Designing a minibinder against a Halomonas thioesterase domain-containing protein

The starting design was a 94-residue minibinder directed at a thioesterase domain-containing protein from an unclassified Halomonas.

Target: MAVNLNINYRLAAVAGDDLEVQTRLAELGSRSARMHQEIRRVRDDKLVVDADLTFVLLDVKANRPLAIDGELRTLLEPLVLEG

Starting design: SIFTGRFRLVEKNGKIKIEPIGPSPSSKADQYFQKIQMIAVALMLLQQGKKQGDEELIEQALELLQELLEELEELSGDDEEISIEINISDDDDN

In silico complex, binder last:
């Protein structure tokens, strides 16, 4: 799985912190998925990070994208925001 | 749909760990999202280590990422030879 990461760091978090992560599946393509994630510090509800994560499955032998199918697609498809 | 998870940053044996708060995930979908969310927290720690010049935090974050990505591959099944590459960009670098 190849991952393309775009992350915005806003505040530091330390040991002892509780974090709440909210994840949205923004797009599910045939060979890629884009997720938007927000991480908030629970005690004051401040945004620590927001990130866009795009992942692509790779065939390691051919070094090219694979279709997102099978069990993974079945799990992800109902969660698409477009749906 | 918005998937929400809660996690606690803890220190065990001198290493930072990410512990889920609440009941264990009961479905495969929940397991996938929990792992993806823990990866996001580990990437947050990696970027924090980079910005702070904290080489120990960087190393620990990379170890967490490796473990989490291996676990995510196991959830995806054993029949696929999946290579996982993480490219971390700092959009503040210009």
């Amino acid at each position: 799985m190849a991952v393309n990461l775009n992350i915005n760091y806003r505040l530091a978090a330390v040991a002892g912190d509780d974090l709440e992560v909210q994840t949205r599946l923004a797009e599910l393509g045939s060979r890629s998925a884009r997720m938007h994630q927000e991480i908030r510090r629970v005690r004051d509800d401040k945004l620590v990070v927001d990130a866009d994560l795009t992942f692509v499955l790779l065939d390691v032998k051919a070094n090219r994208p694979l279709a997102i199918d099978g069990e993974l697609r079945t799990l992800l498809e109902p969660l698409v925001l477009e749906g | 749909s918005i998937f929400t998870g809660r996690f606690r940053l803890v220190e065990k044996n001198g290493k930072i760990k990410i512990e889920p708060i609440g009941p264990s995930p009961s479905s495969k979908a929940d397991q996938y999202f929990q792992k993806i969310q823990m990866i996001a927290v580990a990437l947050m720690l990696l970027q924090q280590g980079k910005k702070q010049g904290d080489e120990e935090l960087i190393e620990q974050a990379l170890e967490l990422l490796q473990e989490l990505l291996e676990e995510l591959e196991e959830l995806s099944g054993d029949d696929e030879e999946i290579s996982i590459e993480i490219n971390i960009s700092d959009d503040d670098d210009n």

All structures and outcomes here were computed, and no affinity was measured. The binder's first strand paired with the target backbone from D17 to T23, and its third strand met the target's N-terminus. Its first helix lay across a largely nonpolar surface between target Y9 and L75. Each design was built on the best so far, called the template, and replacements always name binder residues.

The first design was Q47A/K51H/E81P. Binder Q47 and K51 had touched target Y9, and E81 target V60. The set was a predicted gain for binding and became the template. A47 reached target I7 as well as Y9, while P81 and the third strand formed new backbone hydrogen bonds along target M1 to L5. Better strand pairing probably helped, though no replacement was isolated.

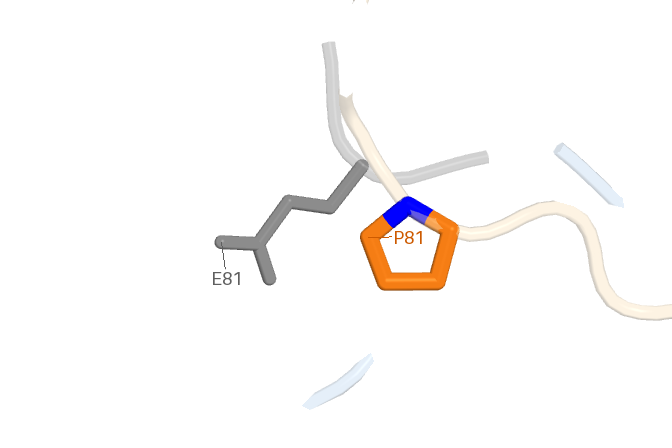
E81P, with the old binder laid onto the new pose and no target residue close enough to draw; close-ups show old side chains gray, new ones orange and target residues blue. Throughout, dashed lines are the polar contacts of just the one model drawn; the text counts only contacts that most of the models share.

In I2T/M44A/P81K/D91F, binder I2 had touched target Q22, M44 a nonpolar cluster including target L19, I39 and V49, and P81 the target M1 backbone; D91 had no steady partner. The binder was predicted to bind like the template, which stayed. A44 kept only target V49, but F91 met target L5 and I7, so gains may have offset losses.

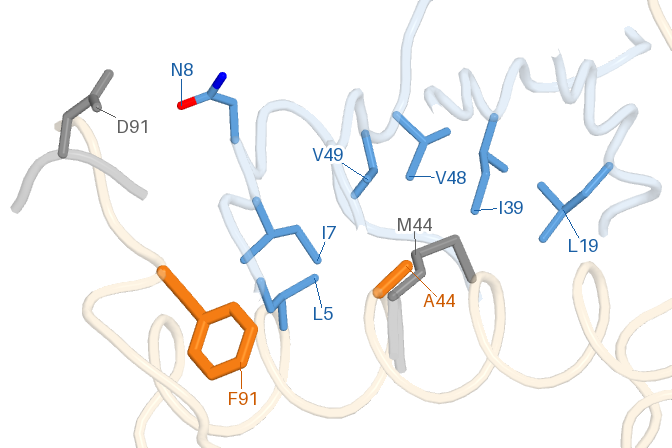
M44A and D91F with target L5, I7, L19, I39 and V49.

T4S/F7N/Q37W altered binder T4, beside target E20, and F7 and Q37, both against target V21. The computed verdict was no change. N7 preserved the backbone bond to target L19, and W37 still touched target V21 and bonded to T23. Backbone pairing can survive side-chain changes, which may explain the tolerance.

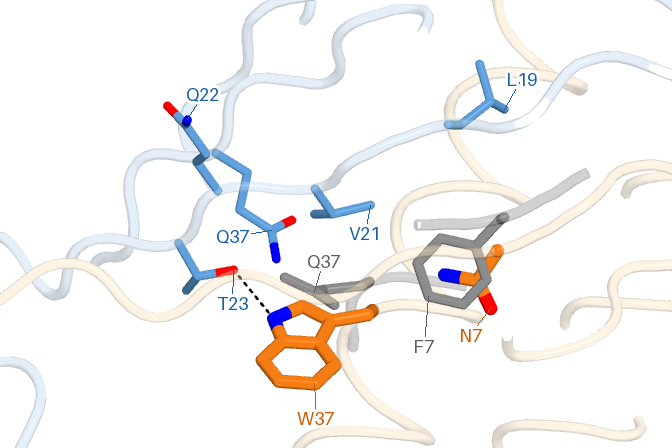
F7N and Q37W with target L19, V21 and T23.

T4S/F7M/A29M revisited those two strand positions and binder A29, which had grazed target L75. The prediction was a probable wash. M7 kept the backbone bond and M29 reached target L75 and L79, but several side-chain contacts around the first strand faded.

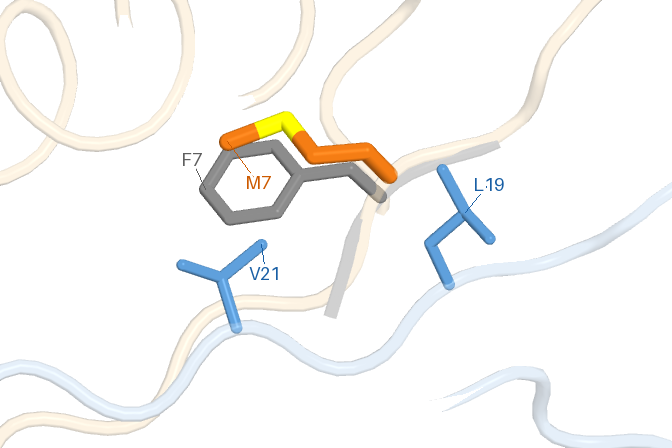
F7M with target L19 and V21.

T4I alone replaced the threonine against target E20. It was predicted to be binding-neutral. Isoleucine made the same contact, suggesting that the hydroxyl was dispensable.

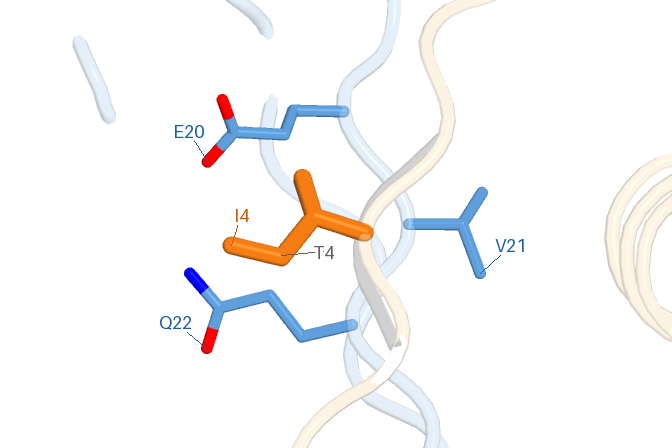
T4I with target E20, V21 and Q22.

In L43K/Q48T/S83D/E85K, binder L43 had touched target L5, Q48 had bonded to the target A13 backbone, and S83 and E85 had paired with target M1 to L5. This binder was predicted to bind worse than the template. The pose shifted, T48 lost steady contact, and the third strand paired with target V56 and L58 instead. Losing the N-terminal pairing was a plausible cause.

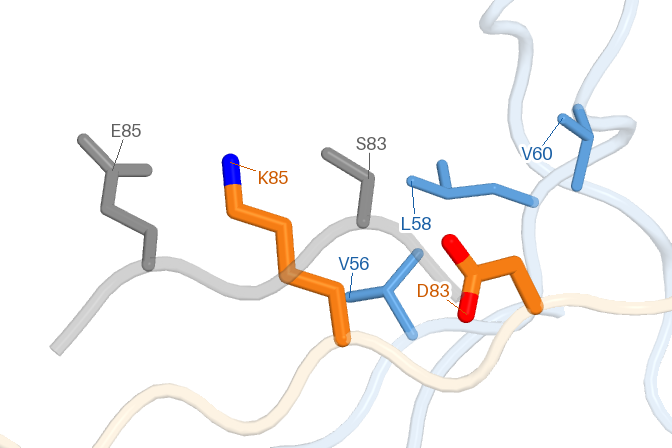
E85K and S83D with target V56, L58 and V60, the old binder laid onto the new pose.

I36F enlarged a helix residue resting against target M35. No change in binding was predicted. The ring also reached target L53 and F55, so there was apparently room for bulk but little reward.

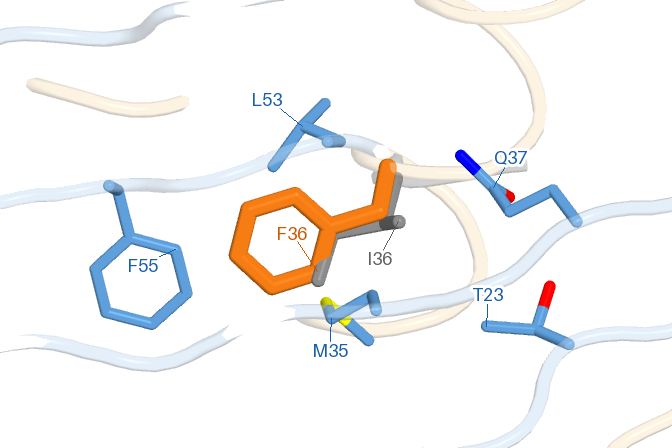
I36F with target M35, L53 and F55.

In Q48R/Q52E/D78G/D92A, binder Q48 had contacted target Y9, A12 and A13, Q52 had brushed target A12, and neither aspartate had a steady partner. The prediction was a probable improvement, and this became the template. R48 retained the bond to target A13, while A92 bonded to the target Y9 backbone and touched R10. Pairing that ran further along the target strand may have helped, though the credit belongs to the set.

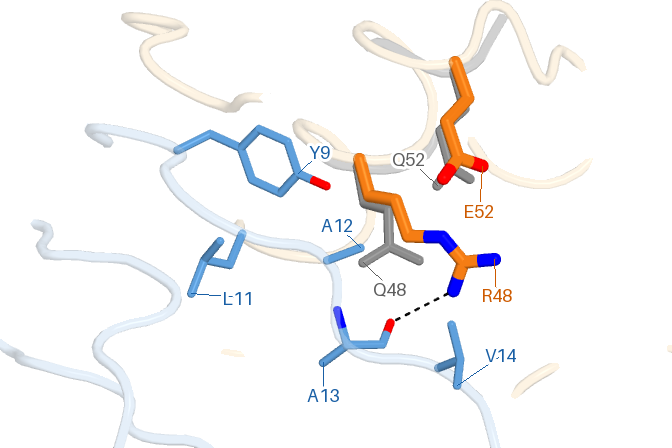
Q48R and Q52E with target Y9, A12 and A13.

K28L/R48Q/E85D changed binder K28, near target E71, R48, against target Y9 and A13, and E85, bonded to target V3, N4 and L5. It was a predicted loss for binding. L28 touched target E71 and L75, and the other two largely kept their contacts, leaving the loss unexplained. Removing two positive charges near an acidic target was one possibility.

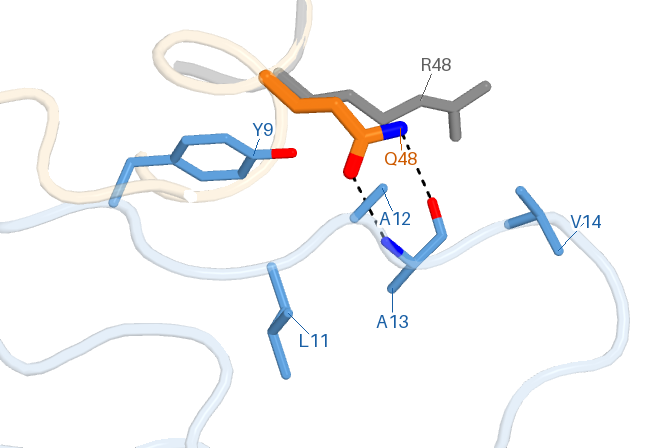
R48Q with target Y9, A12 and A13.

Q37H replaced the binder glutamine that hydrogen-bonded to target T23 and the V21 backbone. With histidine, the binder was expected to bind worse than the template. The bond to target V21 disappeared, and binder I36 and I39 lost target contacts. Tryptophan had given up that bond without a net penalty in an earlier combination, so disturbed helix contacts were perhaps the better explanation.

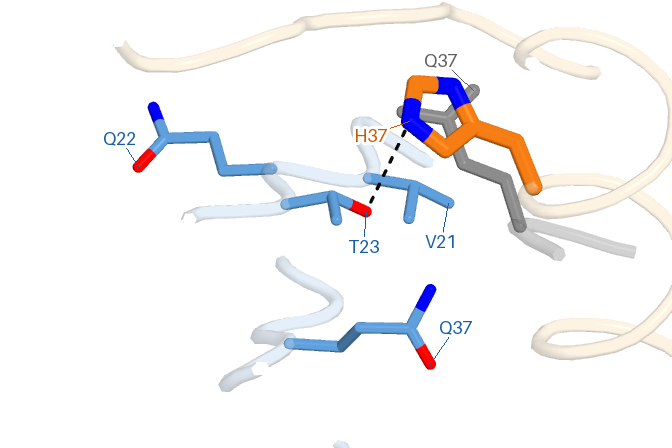
Q37H with target V21, T23 and Q37.

In I16Y/L69V/I88T, binder I16 had skimmed target A15, while L69 touched target V3 and I88 target I7. The computed verdict was impairment. Y16 settled against target A15, but V69 and T88 lost their partners. The target strand's nonpolar side chains probably needed larger hydrophobic neighbours.

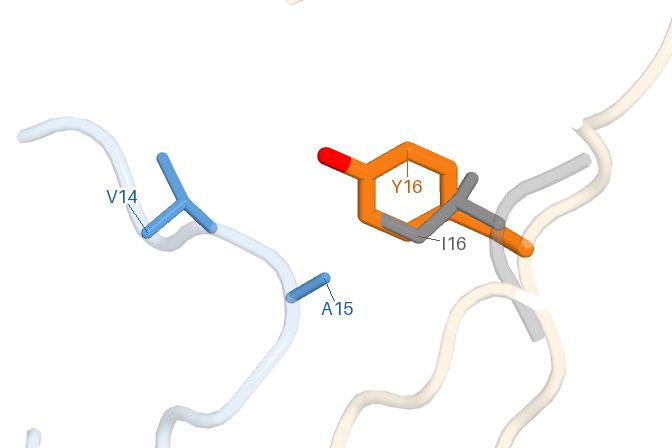
I16Y with target V14 and A15.

Y32W/S89H/D90M changed binder Y32, against target F55 and L72, S89, paired with target I7 and Y9, and D90, loosely beside target Y9. Modelling indicated a probable wash. W32 added target L76, H89 kept the pairing and M90 touched target Y9. Small losses elsewhere may have cancelled these additions.

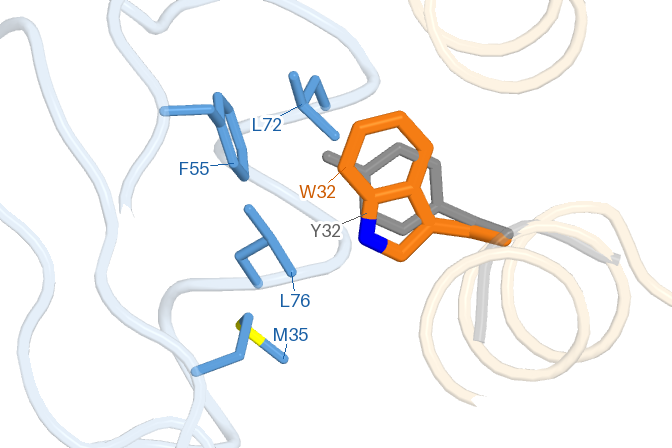
Y32W with target M35, F55, L72 and L76.

In F33M/I36F/S83K, binder F33 and I36 had shared target M35, F33 also touching target L79, and S83 had paired with target M1 and V3. The set was a predicted loss for binding. M33 no longer reached target L79, and K83 lost the bond to target V3. Since I36F alone had been neutral on an earlier template, the other two were likelier causes.

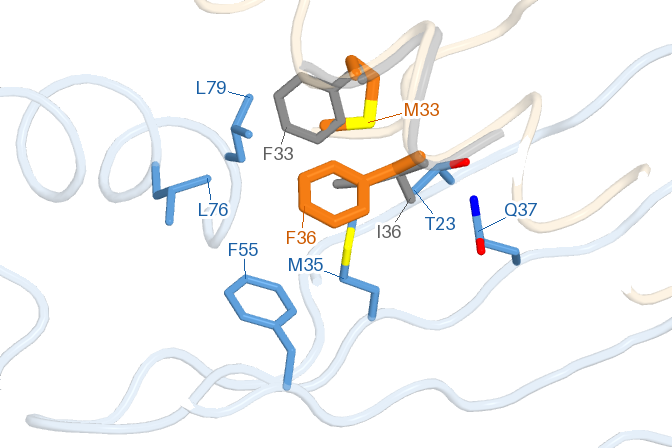
F33M and I36F with target M35, F55 and L79.

In I21A/L72S/S76T, binder I21 had touched target D18 and L72 target M1, while S76 had no steady partner. Predicted binding fell below the template's. A21 lost its contact, S72 scarcely reached target M1, and T76 added none. Shrinking two hydrophobic side chains may have loosened the interface or the binder's own core.

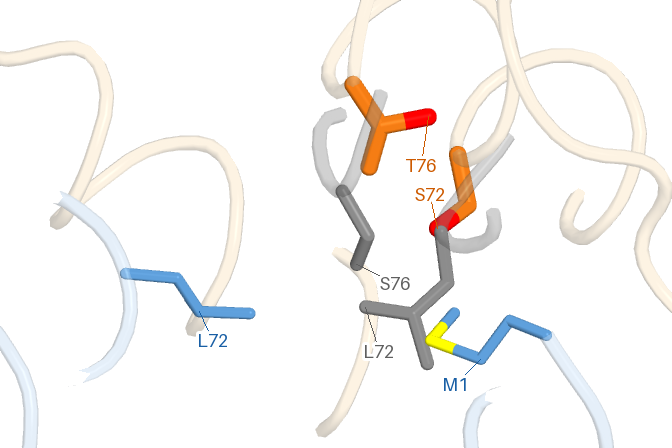
L72S and S76T with target M1 and L72.

L43A shortened the helix residue against target L5. The computed verdict was improvement, making this the template. A43 only brushed target L5 and I7, binder I84 gained target V3, and some helix contacts vanished. Leucine may have crowded the paired strands, although the contacts did not establish this.

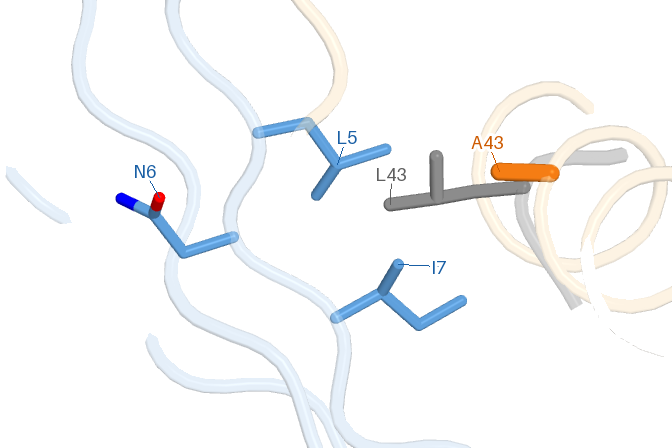
L43A with target L5, N6 and I7.

I2A/V41I/S83E changed binder I2, against target Q22, V41, against target L19, and S83, paired with target M1 and V3. The prediction was a probable wash. A2 made only slight contact, I41 added target V21, and E83 held both backbone bonds. Position 83 could apparently accept a charge while the pairing survived.

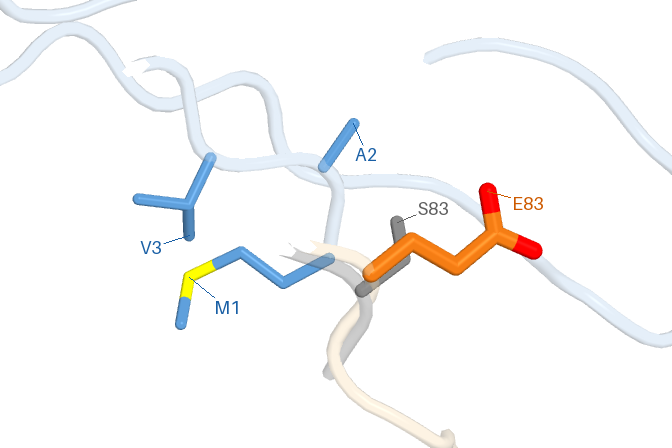
S83E with target M1, A2 and V3.

In M44Q/H51K/E85V, binder M44 had filled its nonpolar cluster, H51 had touched target Y9, and E85 had bonded to target N4. This was a predicted loss for binding. Q44 left most of the cluster for target Y9 and L11, V85 lost the bond to target N4, and binder D91 and A92 unpaired from target Y9. Alanine at 44 had been tolerated in combination, so the polar amide or the frayed pairing may have mattered more than lost bulk.

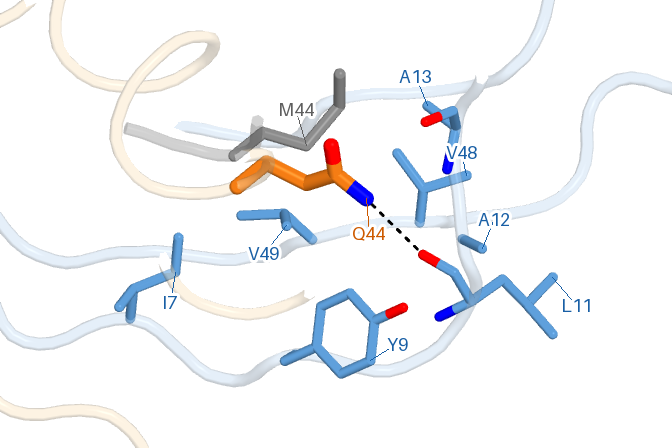
M44Q with target Y9, L11, V48 and V49.

The best design overall carried L43A/Q47A/Q48R/K51H/Q52E/D78G/E81P/D92A. Its modelled interface was confident, and its predicted binding far better than the start's.

Final design: SIFTGRFRLVEKNGKIKIEPIGPSPSSKADQYFQKIQMIAVAAMLLARGKHEGDEELIEQALELLQELLEELEELSGGDEPISIEINISDDADN

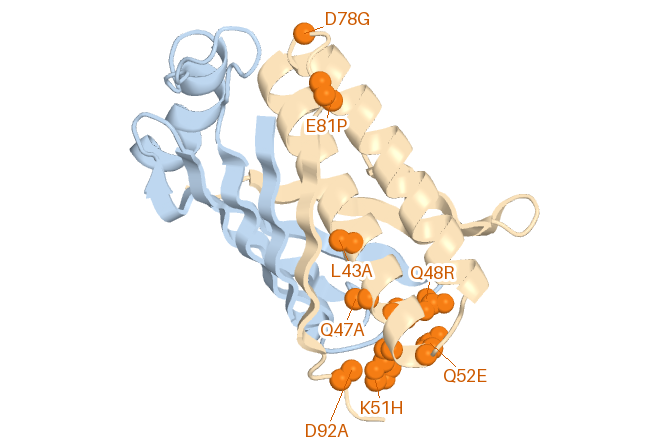
The final complex, target pale blue and binder pale orange, with side chains that differ from the start as orange spheres.

The predictions favored a binder that paired with two target strands, through positions 3 to 9 along target G16 to T23 and positions 81 to 92 along target M1 to Y9. Several side chains on these strands could vary while the backbone bonds held. Between them, the favored helix offered hydrophobic F33 to target M35 and L79, M44 to the cluster around target L19 and V49, and polar Q37 to target V21 and T23. Small alanines suited positions 43 and 47, and R48 and H51 lay against target Y9. Of the adopted replacements, only L43A was isolated.

Extra bulk at binder positions 29, 32 and 36 brought no predicted benefit. The predictions argued against histidine at 37 and, less certainly because replacements came together, against a polar residue at 44, shrinking hydrophobic I21, L69, L72 or I88, and disturbing the pairing with the target's N-terminal strand.